The target is the bacterial damage-inducible protein DinB.

Target sequence: MTPEQATFLATQFADLMTREARTTAKVLRAVPDSGRDYRPDPRSRSAWELATHIAQSDVWFLDCIIAGAFASDGAKGKALLDSFATIADVVAFHEREVPARLAAVRAMSGEALAASVSFFGMIEAPNATYLGLANNHGIHHRGQLAAYLRAMGSTVPALYGESADEKM

Starting binder sequence: RENLIEFLKWFHYDFGGEELTDEEIEEIIDKYGLDKAKNEEIFYKLIDGAYELGDAYEVLERLYGR

Predicted starting complex, target first:
């Protein structure tokens, strides 16, 4: 992948992920604080655990791409998750930090975006392609949370366009 | 190798919500023979399985437990 190709790809993903971040914030905001302990089964994350994971992981993926390296820090991740007290805190974090990281991605050099980066030594790919993995991952967990909301009786926001519950 | 252990720690956290120790991950590697498969194959199979099933343990049992 050339630096020019990588810059084009990263710009396309950053534009897409900017729109996806707004949808993610809508789903997060719809989680009632009173329903945070809801789980569809005993092995699944609670609504709270899933909401905080979405916010933490969306930022984590972007930080790794910006750094050009994928590494986990369990203590640092736990400290972030423990810093959240309400759904509003989670939404505020996501609405602040994700756009900031997307701006940083748009400012990355084509060389840094084209560089081969390892994902825990399991695969190697051009750095810019991991934006696709990050977007897929965020949408996956957001879809899980949206299903929780329907089971909890919450009104589904207009996540994917107009809904029966909302008028344009 | 240490790469596989680190990946599986991330995978179980991300799709299972559990922070497993190196020893617990090594037990999982041994149980499913993951050290005998290619890392790239493991990566794509586990990621694709997680998008279908959403649970790290269920994915491992479905793909490697039979």
């Amino acid at each position: 992948m050339t630096p020019e190709q990588a810059t084009f790809l990263a710009t396309q993903f950053a534009d897409l992920m900017t729109r996806e971040a707004r949808t993610t914030a809508k789903v997060l905001r719809a989680v009632p604080d009173s329903g945070r302990d809801y789980r569809p089964d005993p092995r699944s994350r609670s609504a709270w655990e899933l909401a905080t994971h979405i916010a933490q992981s969306d930022v984590w993926f972007l930080d790794c791409i910006i750094a050009g390296a994928f590494a986990s820090d369990g203590a640092k991740g736990k400290a972030l998750l423990d810093s959240f007290a309400t759904i509003a805190d989670v939404v505020a974090f996501h609405e602040r930090e994700v756009p900031a990281r997307l701006a940083a991605v748009r400012a990355m050099s084509g060389e840094a975006l084209a560089a081969s980066v390892s994902f825990f030594g399991m695969i190697e790919a051009p750095n810019a392609t991991y934006l696709g993995l990050a977007n897929n991952h965020g949408i996956h967990h957001r879809g899980q949370l949206a299903a929780y909301l329907r089971a909890m009786g919450s009104t589904v926001p207009a996540l994917y366009g107009e809904s029966a519950d909302e008028k344009m | 190798r240490e790469n596989l252990i680190e990946f599986l720690k991330w995978f179980h956290y991300d799709f299972g919500g559990e922070e497993l120790t190196d020893e617990e991950i090594e037990e999982i590697i041994d149980k499913y023979g993951l050290d005998k498969a290619k890392n790239e194959e493991i990566f794509y199979k586990l990621i694709d399985g997680a998008y279908e099933l959403g649970d790290a343990y269920e994915v491992l049992e479905r793909l490697y437990g039979r």

All structures and binding outcomes here are computer predictions, not measurements.

## Step 1: N39K

Q: The binder's Asn39, in helix 3, rests against target Met122. Relative to the starting design, is the N39K variant predicted to bind more tightly or more loosely?

A: Neither; predicted affinity is about the same. Lysine keeps the Met122 contact and finds no new partner in this setting. The starting design remains the current lead, the design on which the next step builds.

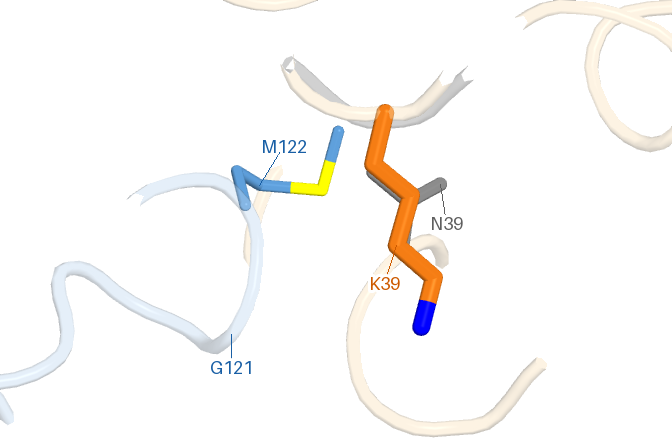
N39K near target Gly121 and Met122, with the old side chain in gray, the new one in orange and target residues in blue. The close-ups each come from a single predicted structure, whose polar contacts are dashed; the description keeps to bonds found in a majority of the models.

## Step 2: K45E

Q: K45E reverses the charge of binder Lys45, a helix 3 residue with no lasting target contact. Does predicted binding drop?

A: No, it holds steady. Glutamate does not engage the target either, which probably explains why the charge matters so little. The change is not kept.

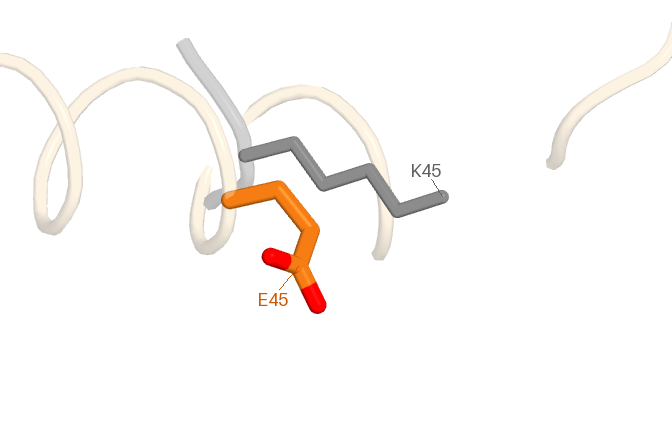
K45E, with no target residue near enough to draw.

## Step 3: F7I, D14T and F15H

Q: In binder helix 1, Phe7 lies against target Phe119, Phe120 and Met122. Binder Asp14 hydrogen-bonds to target Arg45, His53, His137 and His141, while binder Phe15 meets target His137, His140 and His141. Do F7I, D14T and F15H together enhance predicted affinity over the current lead?

A: No, it is greatly diminished, and no reliable bound structure emerges. Losing two phenyl rings may remove much of the nonpolar packing, though the three effects cannot be separated. None of the changes is kept.

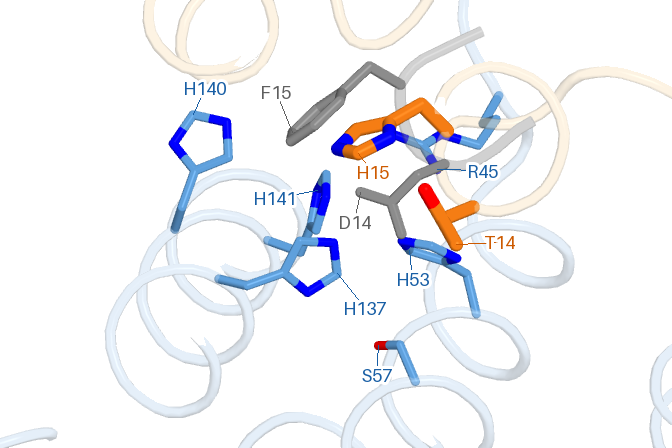
D14T and F15H among target Arg45, His53, His137, His140 and His141.

## Step 4: F43L

Q: Binder Phe43 reaches from helix 3 to target Phe119, Met122 and Ile123. Is F43L tolerated without loss of predicted affinity?

A: No, predicted affinity falls, and the binder's placement becomes uncertain. Leucine is also hydrophobic, so this patch of target strand residues may need the reach or flat face of a ring. Phe43 stays.

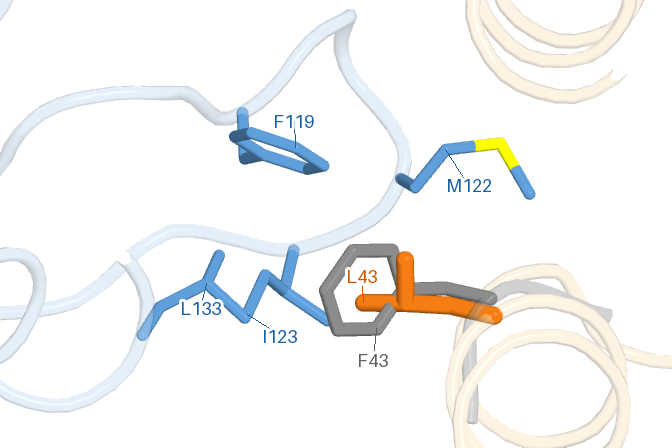
F43L beside target Phe119, Met122, Ile123 and Leu133.

## Step 5: D14L

Q: The side chain of binder Asp14 hydrogen-bonds to target His53, His137 and His141. Is predicted binding preserved, improved or reduced following D14L?

A: Reduced, with no dependable model of the new contacts. A leucine side chain cannot form hydrogen bonds, so it probably leaves these histidines without a polar partner. The current lead keeps Asp14.

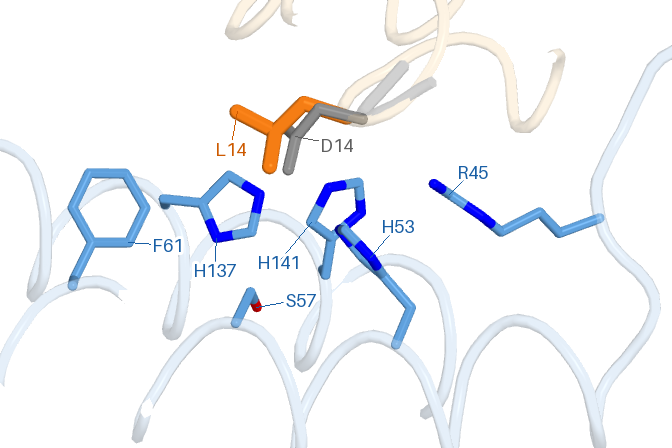
D14L surrounded by target Arg45, His53, His137 and His141.

## Step 6: F7A

Q: F7A removes the binder ring that sits against target Phe119, Phe120 and Met122. Is the variant modelled as a tighter or a looser binder than the current lead?

A: Much looser, and it has no well-defined position on the target. Alanine's methyl group is probably far too small to cover this hydrophobic patch. Made alone, the change shows the importance of Phe7, which is retained.

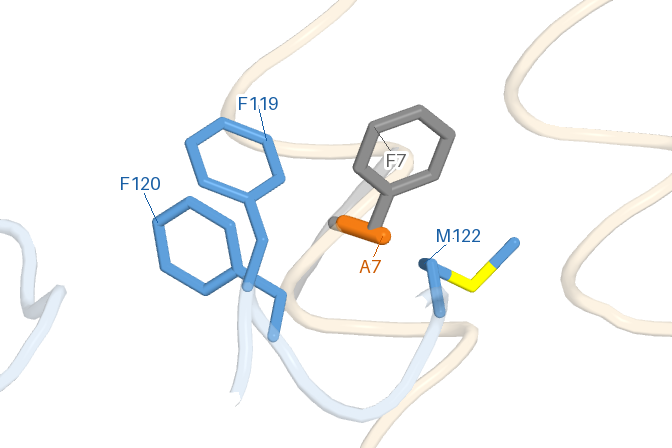
F7A facing target Phe119, Phe120 and Met122.

## Step 7: D14T, K36E and G54D

Q: Binder Asp14 sits among the target's histidines. In the binder's loops, Lys36 has no regular target partner and Gly54 grazes target His140 and Gln144. With D14T, K36E and G54D, does predicted binding drop?

A: No, it climbs, and this variant becomes the current lead. Binder Thr14 hydrogen-bonds to target His53 and His137, with backbone hydrogen bonds to Arg45, His53 and His141. Binder Asp54 bonds to target His140, binder Glu36 stays unengaged, and binder Phe15 loses contact with target His141. Small, polar threonine plausibly suits the histidines, but no single change can be credited.

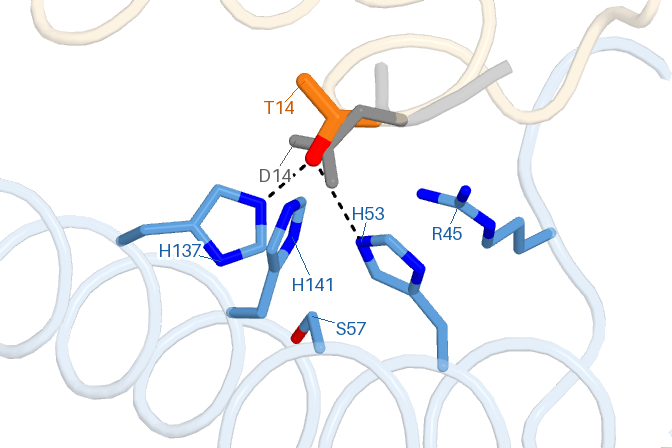
D14T with target Arg45, His53, Ser57, His137 and His141.

## Step 8: W10M

Q: Binder Trp10, in helix 1, nestles against target Trp60, Phe61, Phe119 and Phe120. Does W10M show enhanced predicted affinity over the current lead?

A: No, it is sharply diminished, and the complex cannot be modelled reliably. A slim, flexible methionine probably cannot replace the broad indole surface among these aromatic rings. Trp10 stays.

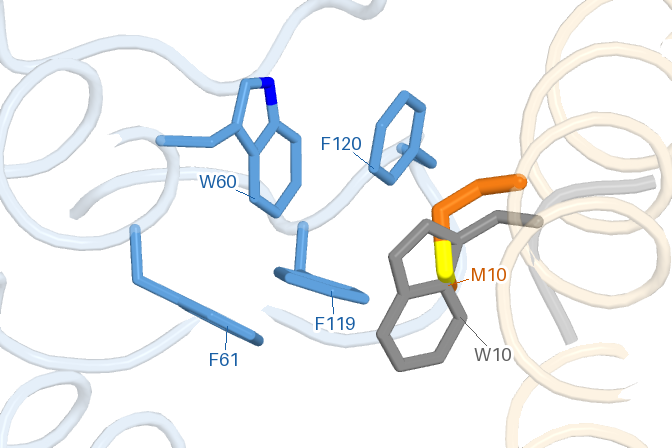
W10M among target Trp60, Phe61, Phe119 and Phe120.

## Step 9: Y13I, N39L and Y51F

Q: Binder Tyr13, in helix 1, now hydrogen-bonds to target Gln56 and has a backbone bond to target Arg45. In helix 3, binder Asn39 touches target Met122, and binder Tyr51 touches target Asn136 and His140. Are Y13I, N39L and Y51F tolerated together without loss of predicted affinity?

A: No, the predicted loss is large, and the changes are discarded. Losing the Gln56 bond could contribute, but with three changes and no trustworthy structure, the cause stays open.

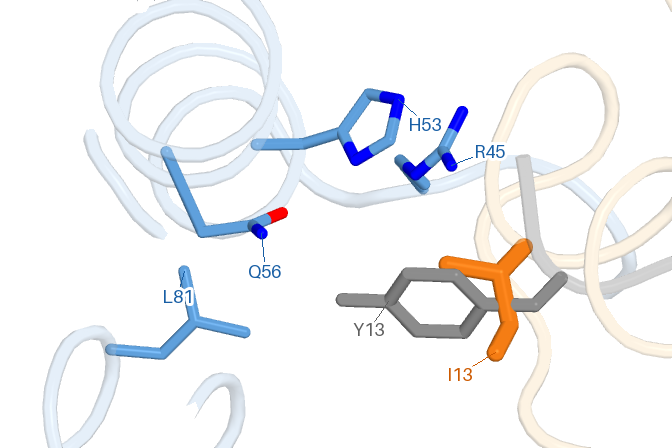
Y13I near target Arg45, His53, Gln56 and Leu81.

## Step 10: E6R, N39K and Y51F

Q: Binder Glu6, in helix 1, only brushes target Phe120. Binder Asn39 still meets target Met122, and binder Tyr51 meets target Asn136 and His140. Is predicted binding preserved, improved or reduced following E6R, N39K and Y51F?

A: Improved, and all three enter the current lead. Binder Phe51 keeps tyrosine's contacts and adds target Leu133 and His137, perhaps settling closer without the hydroxyl. Binder Lys39 adds a hydrogen bond to the backbone of target Gly121, while binder Arg6 remains peripheral. Elsewhere, binder Asp54 now leans on target His140, and binder Glu40 loses its backbone bond to target Met122. The gain belongs to the combination.

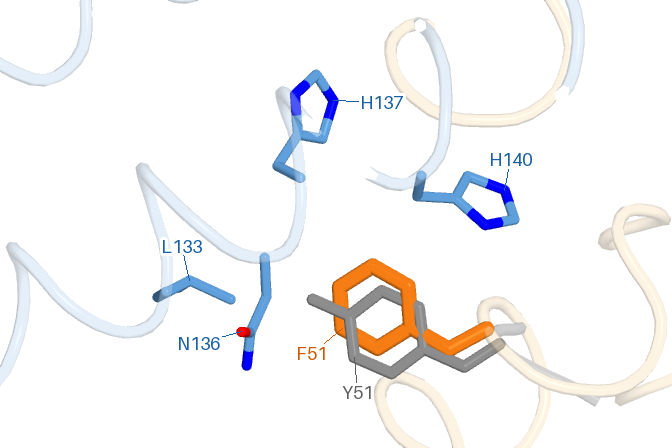
Y51F beside target Leu133, Asn136, His137 and His140.

## Step 11: W10I, T14L and E40F

Q: On the binder, Trp10 meets the target's aromatic cluster, Thr14 bonds to its histidines, and Glu40 in helix 3 touches target Ile123. Do W10I, T14L and E40F make predicted binding tighter or looser than in the current lead?

A: Far looser, with no clear bound arrangement, so none is kept. Losing the indole and the polar group at position 14 echoes steps 8 and 5, and could suffice to explain this. The effect of E40F itself is unknown.

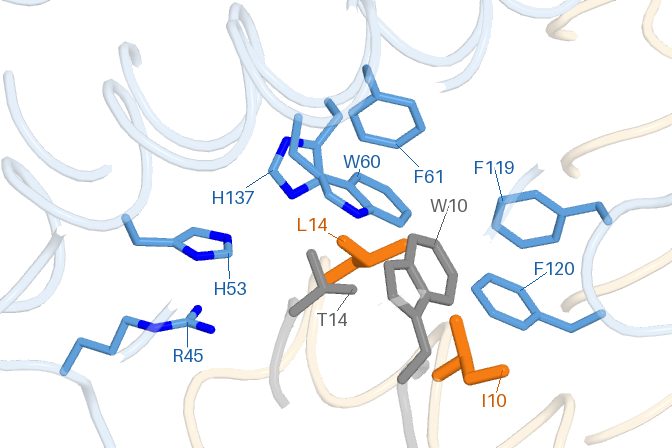
T14L and W10I with target His53, Trp60, Phe61, Phe119, Phe120 and His137.

## Step 12: K39N

Q: Binder Lys39 lies along target Met122 and bonds to the backbone of target Gly121. When K39N restores the starting residue, does predicted binding drop?

A: Yes, it drops, so Lys39 stays. The shorter asparagine keeps the Met122 contact but loses the hydrogen bond. In step 1, lysine made no such bond and gave no advantage, suggesting that it helps only when the surrounding design lets it reach Gly121.

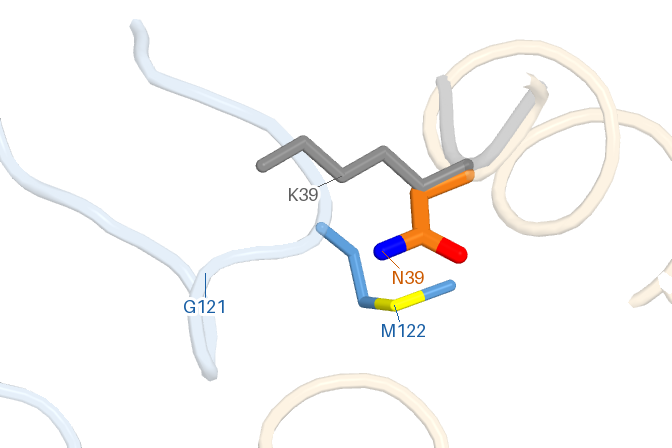
K39N next to target Gly121 and Met122.

## Step 13: W10L, K39A and F51S

Q: Binder Trp10 sits in the target's aromatic cluster, binder Lys39 bonds to target Gly121, and binder Phe51 covers target Leu133, Asn136, His137 and His140. Do W10L, K39A and F51S enhance predicted affinity over the current lead?

A: No, it is heavily diminished, and the new contacts are unresolved. Each change shrinks an interface side chain, so lost packing and the lost hydrogen bond probably contribute, in unknown shares. The current lead stands.

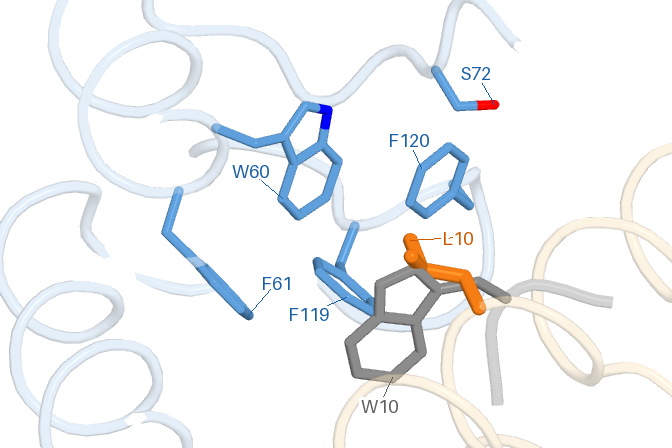
W10L with target Trp60, Phe61, Ser72, Phe119 and Phe120.

## Step 14: G17Q

Q: Binder Gly17, in the loop after helix 1, makes glancing contact with target Arg45. Is G17Q tolerated without loss of predicted affinity?

A: No, predicted affinity declines, and Gly17 stays. Glutamine hydrogen-bonds to the backbone of target Arg43 and rests against target Ser44 and Arg45, so the contacts do not explain the loss. The loop may need a backbone shape that glycine adopts more easily.

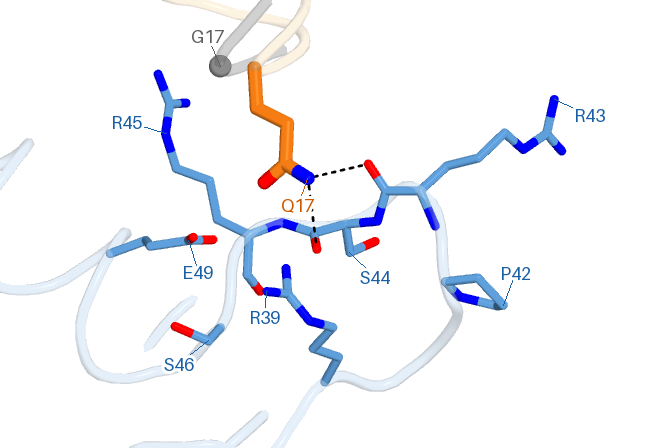
G17Q alongside target Arg43, Ser44 and Arg45.

## Step 15: D54G

Q: Binder loop residue Asp54 now presses against target His140 and Gln144 and hydrogen-bonds to both. Is predicted binding preserved, improved or reduced following D54G?

A: Improved, and Gly54 returns to the current lead. Glycine hardly reaches either residue, so contacts cannot account for the gain. It may relax the loop or avoid the cost of partly burying a charge. This suggests that the gain in step 7 came from its other changes.

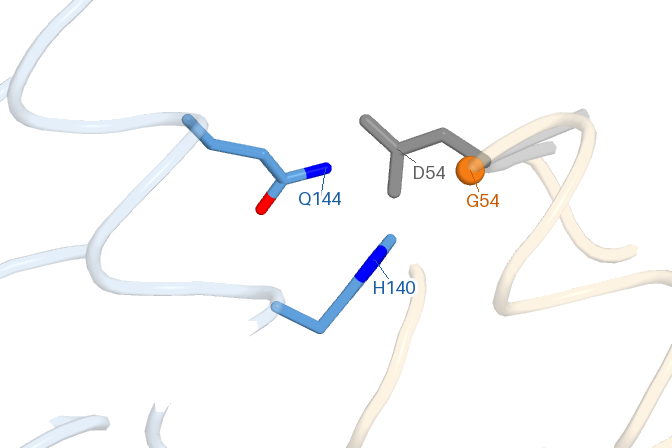
D54G opposite target His140 and Gln144.

## Step 16: A56P

Q: Binder Ala56, in helix 4, has no persistent target contact. Relative to the current lead, is A56P expected to bind more tightly or more loosely?

A: More tightly, and the change is carried forward. Proline has no persistent contact either, so the effect seems indirect. At the start of a helix, its rigid ring may help hold the neighbouring loop in shape.

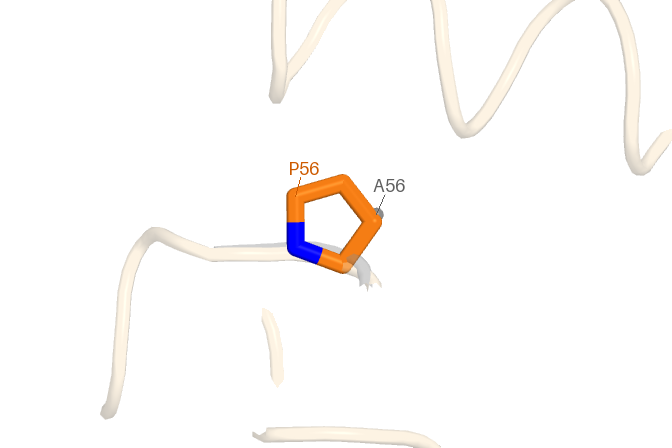
A56P, with no target residue within drawing range.

## Step 17: R6W, F7L and D55P

Q: Binder Arg6 skims target Phe120, binder Phe7 contacts target Phe119, Phe120 and Met122, and binder loop residue Asp55 forms a salt bridge with target Arg43. With R6W, F7L and D55P, does predicted binding drop?

A: Yes, steeply, leaving no credible bound structure. The result fits the earlier sensitivity of Phe7, but losing the salt bridge or adding a bulky tryptophan could also matter. All three changes are set aside.

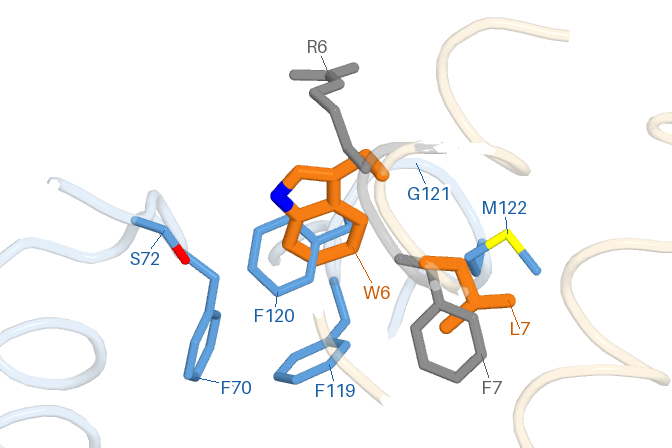
R6W and F7L laid onto the earlier design's pose, near target Phe119, Phe120, Gly121 and Met122.

## Step 18: I42M

Q: Binder Ile42, in helix 3, leans on target Met122. Does I42M show enhanced predicted affinity over the current lead?

A: No, it is comparable. The new side chain only grazes target Met122, and binder Trp10 loses contact with target Phe61, apparently at little cost. Position 42 seems to play a supporting role, and Ile42 stays.

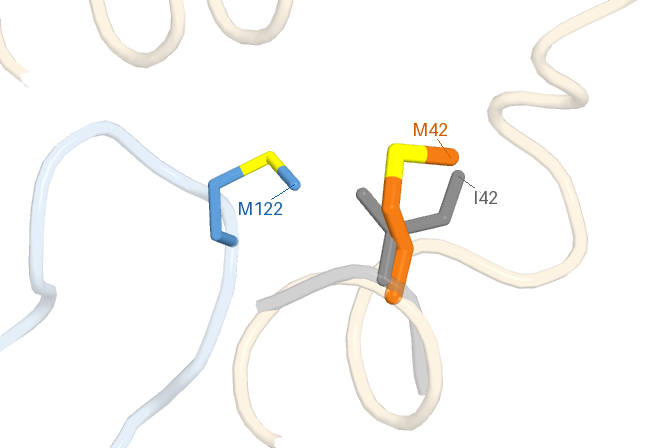
I42M beside target Met122.

## Step 19: R6K, I42V and Y57E

Q: Binder Arg6 brushes target Phe120, binder Ile42 meets target Met122, and binder Tyr57, in helix 4, just reaches target Arg43. Are R6K, I42V and Y57E tolerated without loss of predicted affinity?

A: Yes, with predicted affinity about unchanged. Binder Lys6 and Val42 keep their predecessors' contacts, and binder Glu57 lies against target Arg43 in a salt bridge. That pairing may gain little in competition with water, or the changes may offset one another. They are not adopted.

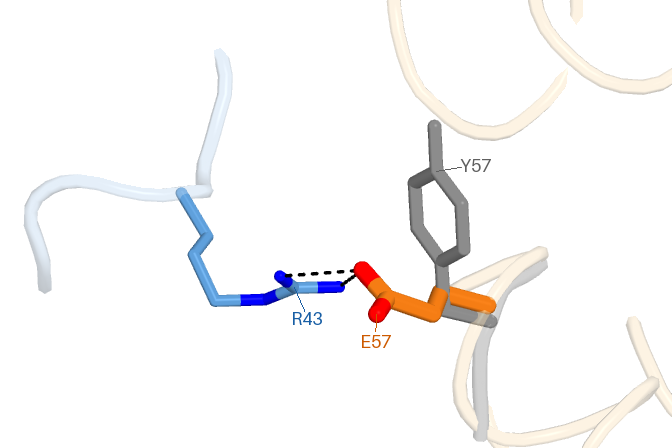
Y57E beside target Arg43.

## What the target asks of a binder

The best design overall comes from step 16. It carries E6R, D14T, K36E, N39K, Y51F and A56P, has a confidently modelled interface, and is predicted to bind far better than the start.

Final binder sequence: RENLIRFLKWFHYTFGGEELTDEEIEEIIDKYGLDEAKKEEIFYKLIDGAFELGDPYEVLERLYGR

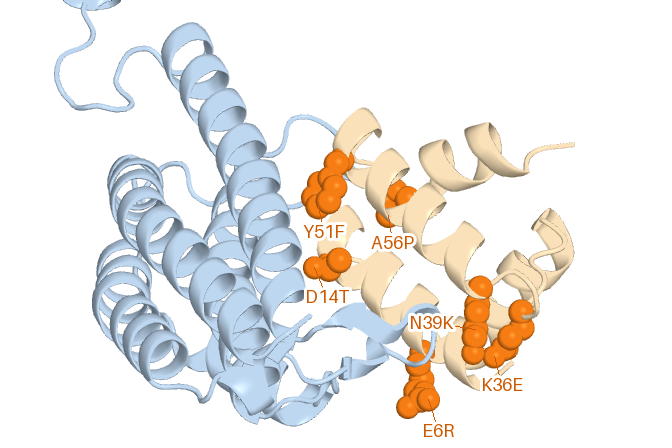
The whole final complex, with the target in pale blue, the binder in pale orange and side chains that differ from the start as orange spheres.

The predictions favor large aromatic side chains on binder helices 1 and 3. Trp10 meets target Trp60, Phe61, Phe119 and Phe120, while binder Phe7 and Phe43 cover the patch around target Phe119 and Met122. Shrinking any one of the three costs predicted affinity. Binder Phe15 and Phe51 lie against target His137 and His140, though neither position is tested alone.

Among polar contacts, the predictions favor a small hydrogen-bonding residue such as threonine at binder position 14, facing the target's histidines, and lysine at 39 where it can reach target Gly121. The best design also keeps binder Tyr13 bonded to target Gln56 and binder Asp55 paired with target Arg43. Glycine at binder positions 17 and 54 and proline at 56 are favored, possibly for backbone shape, while positions 42 and 45 accept the substitutions tried.

The predictions argue against trimming the aromatic core, placing a nonpolar side chain at position 14, or replacing those loop glycines simply to add contacts.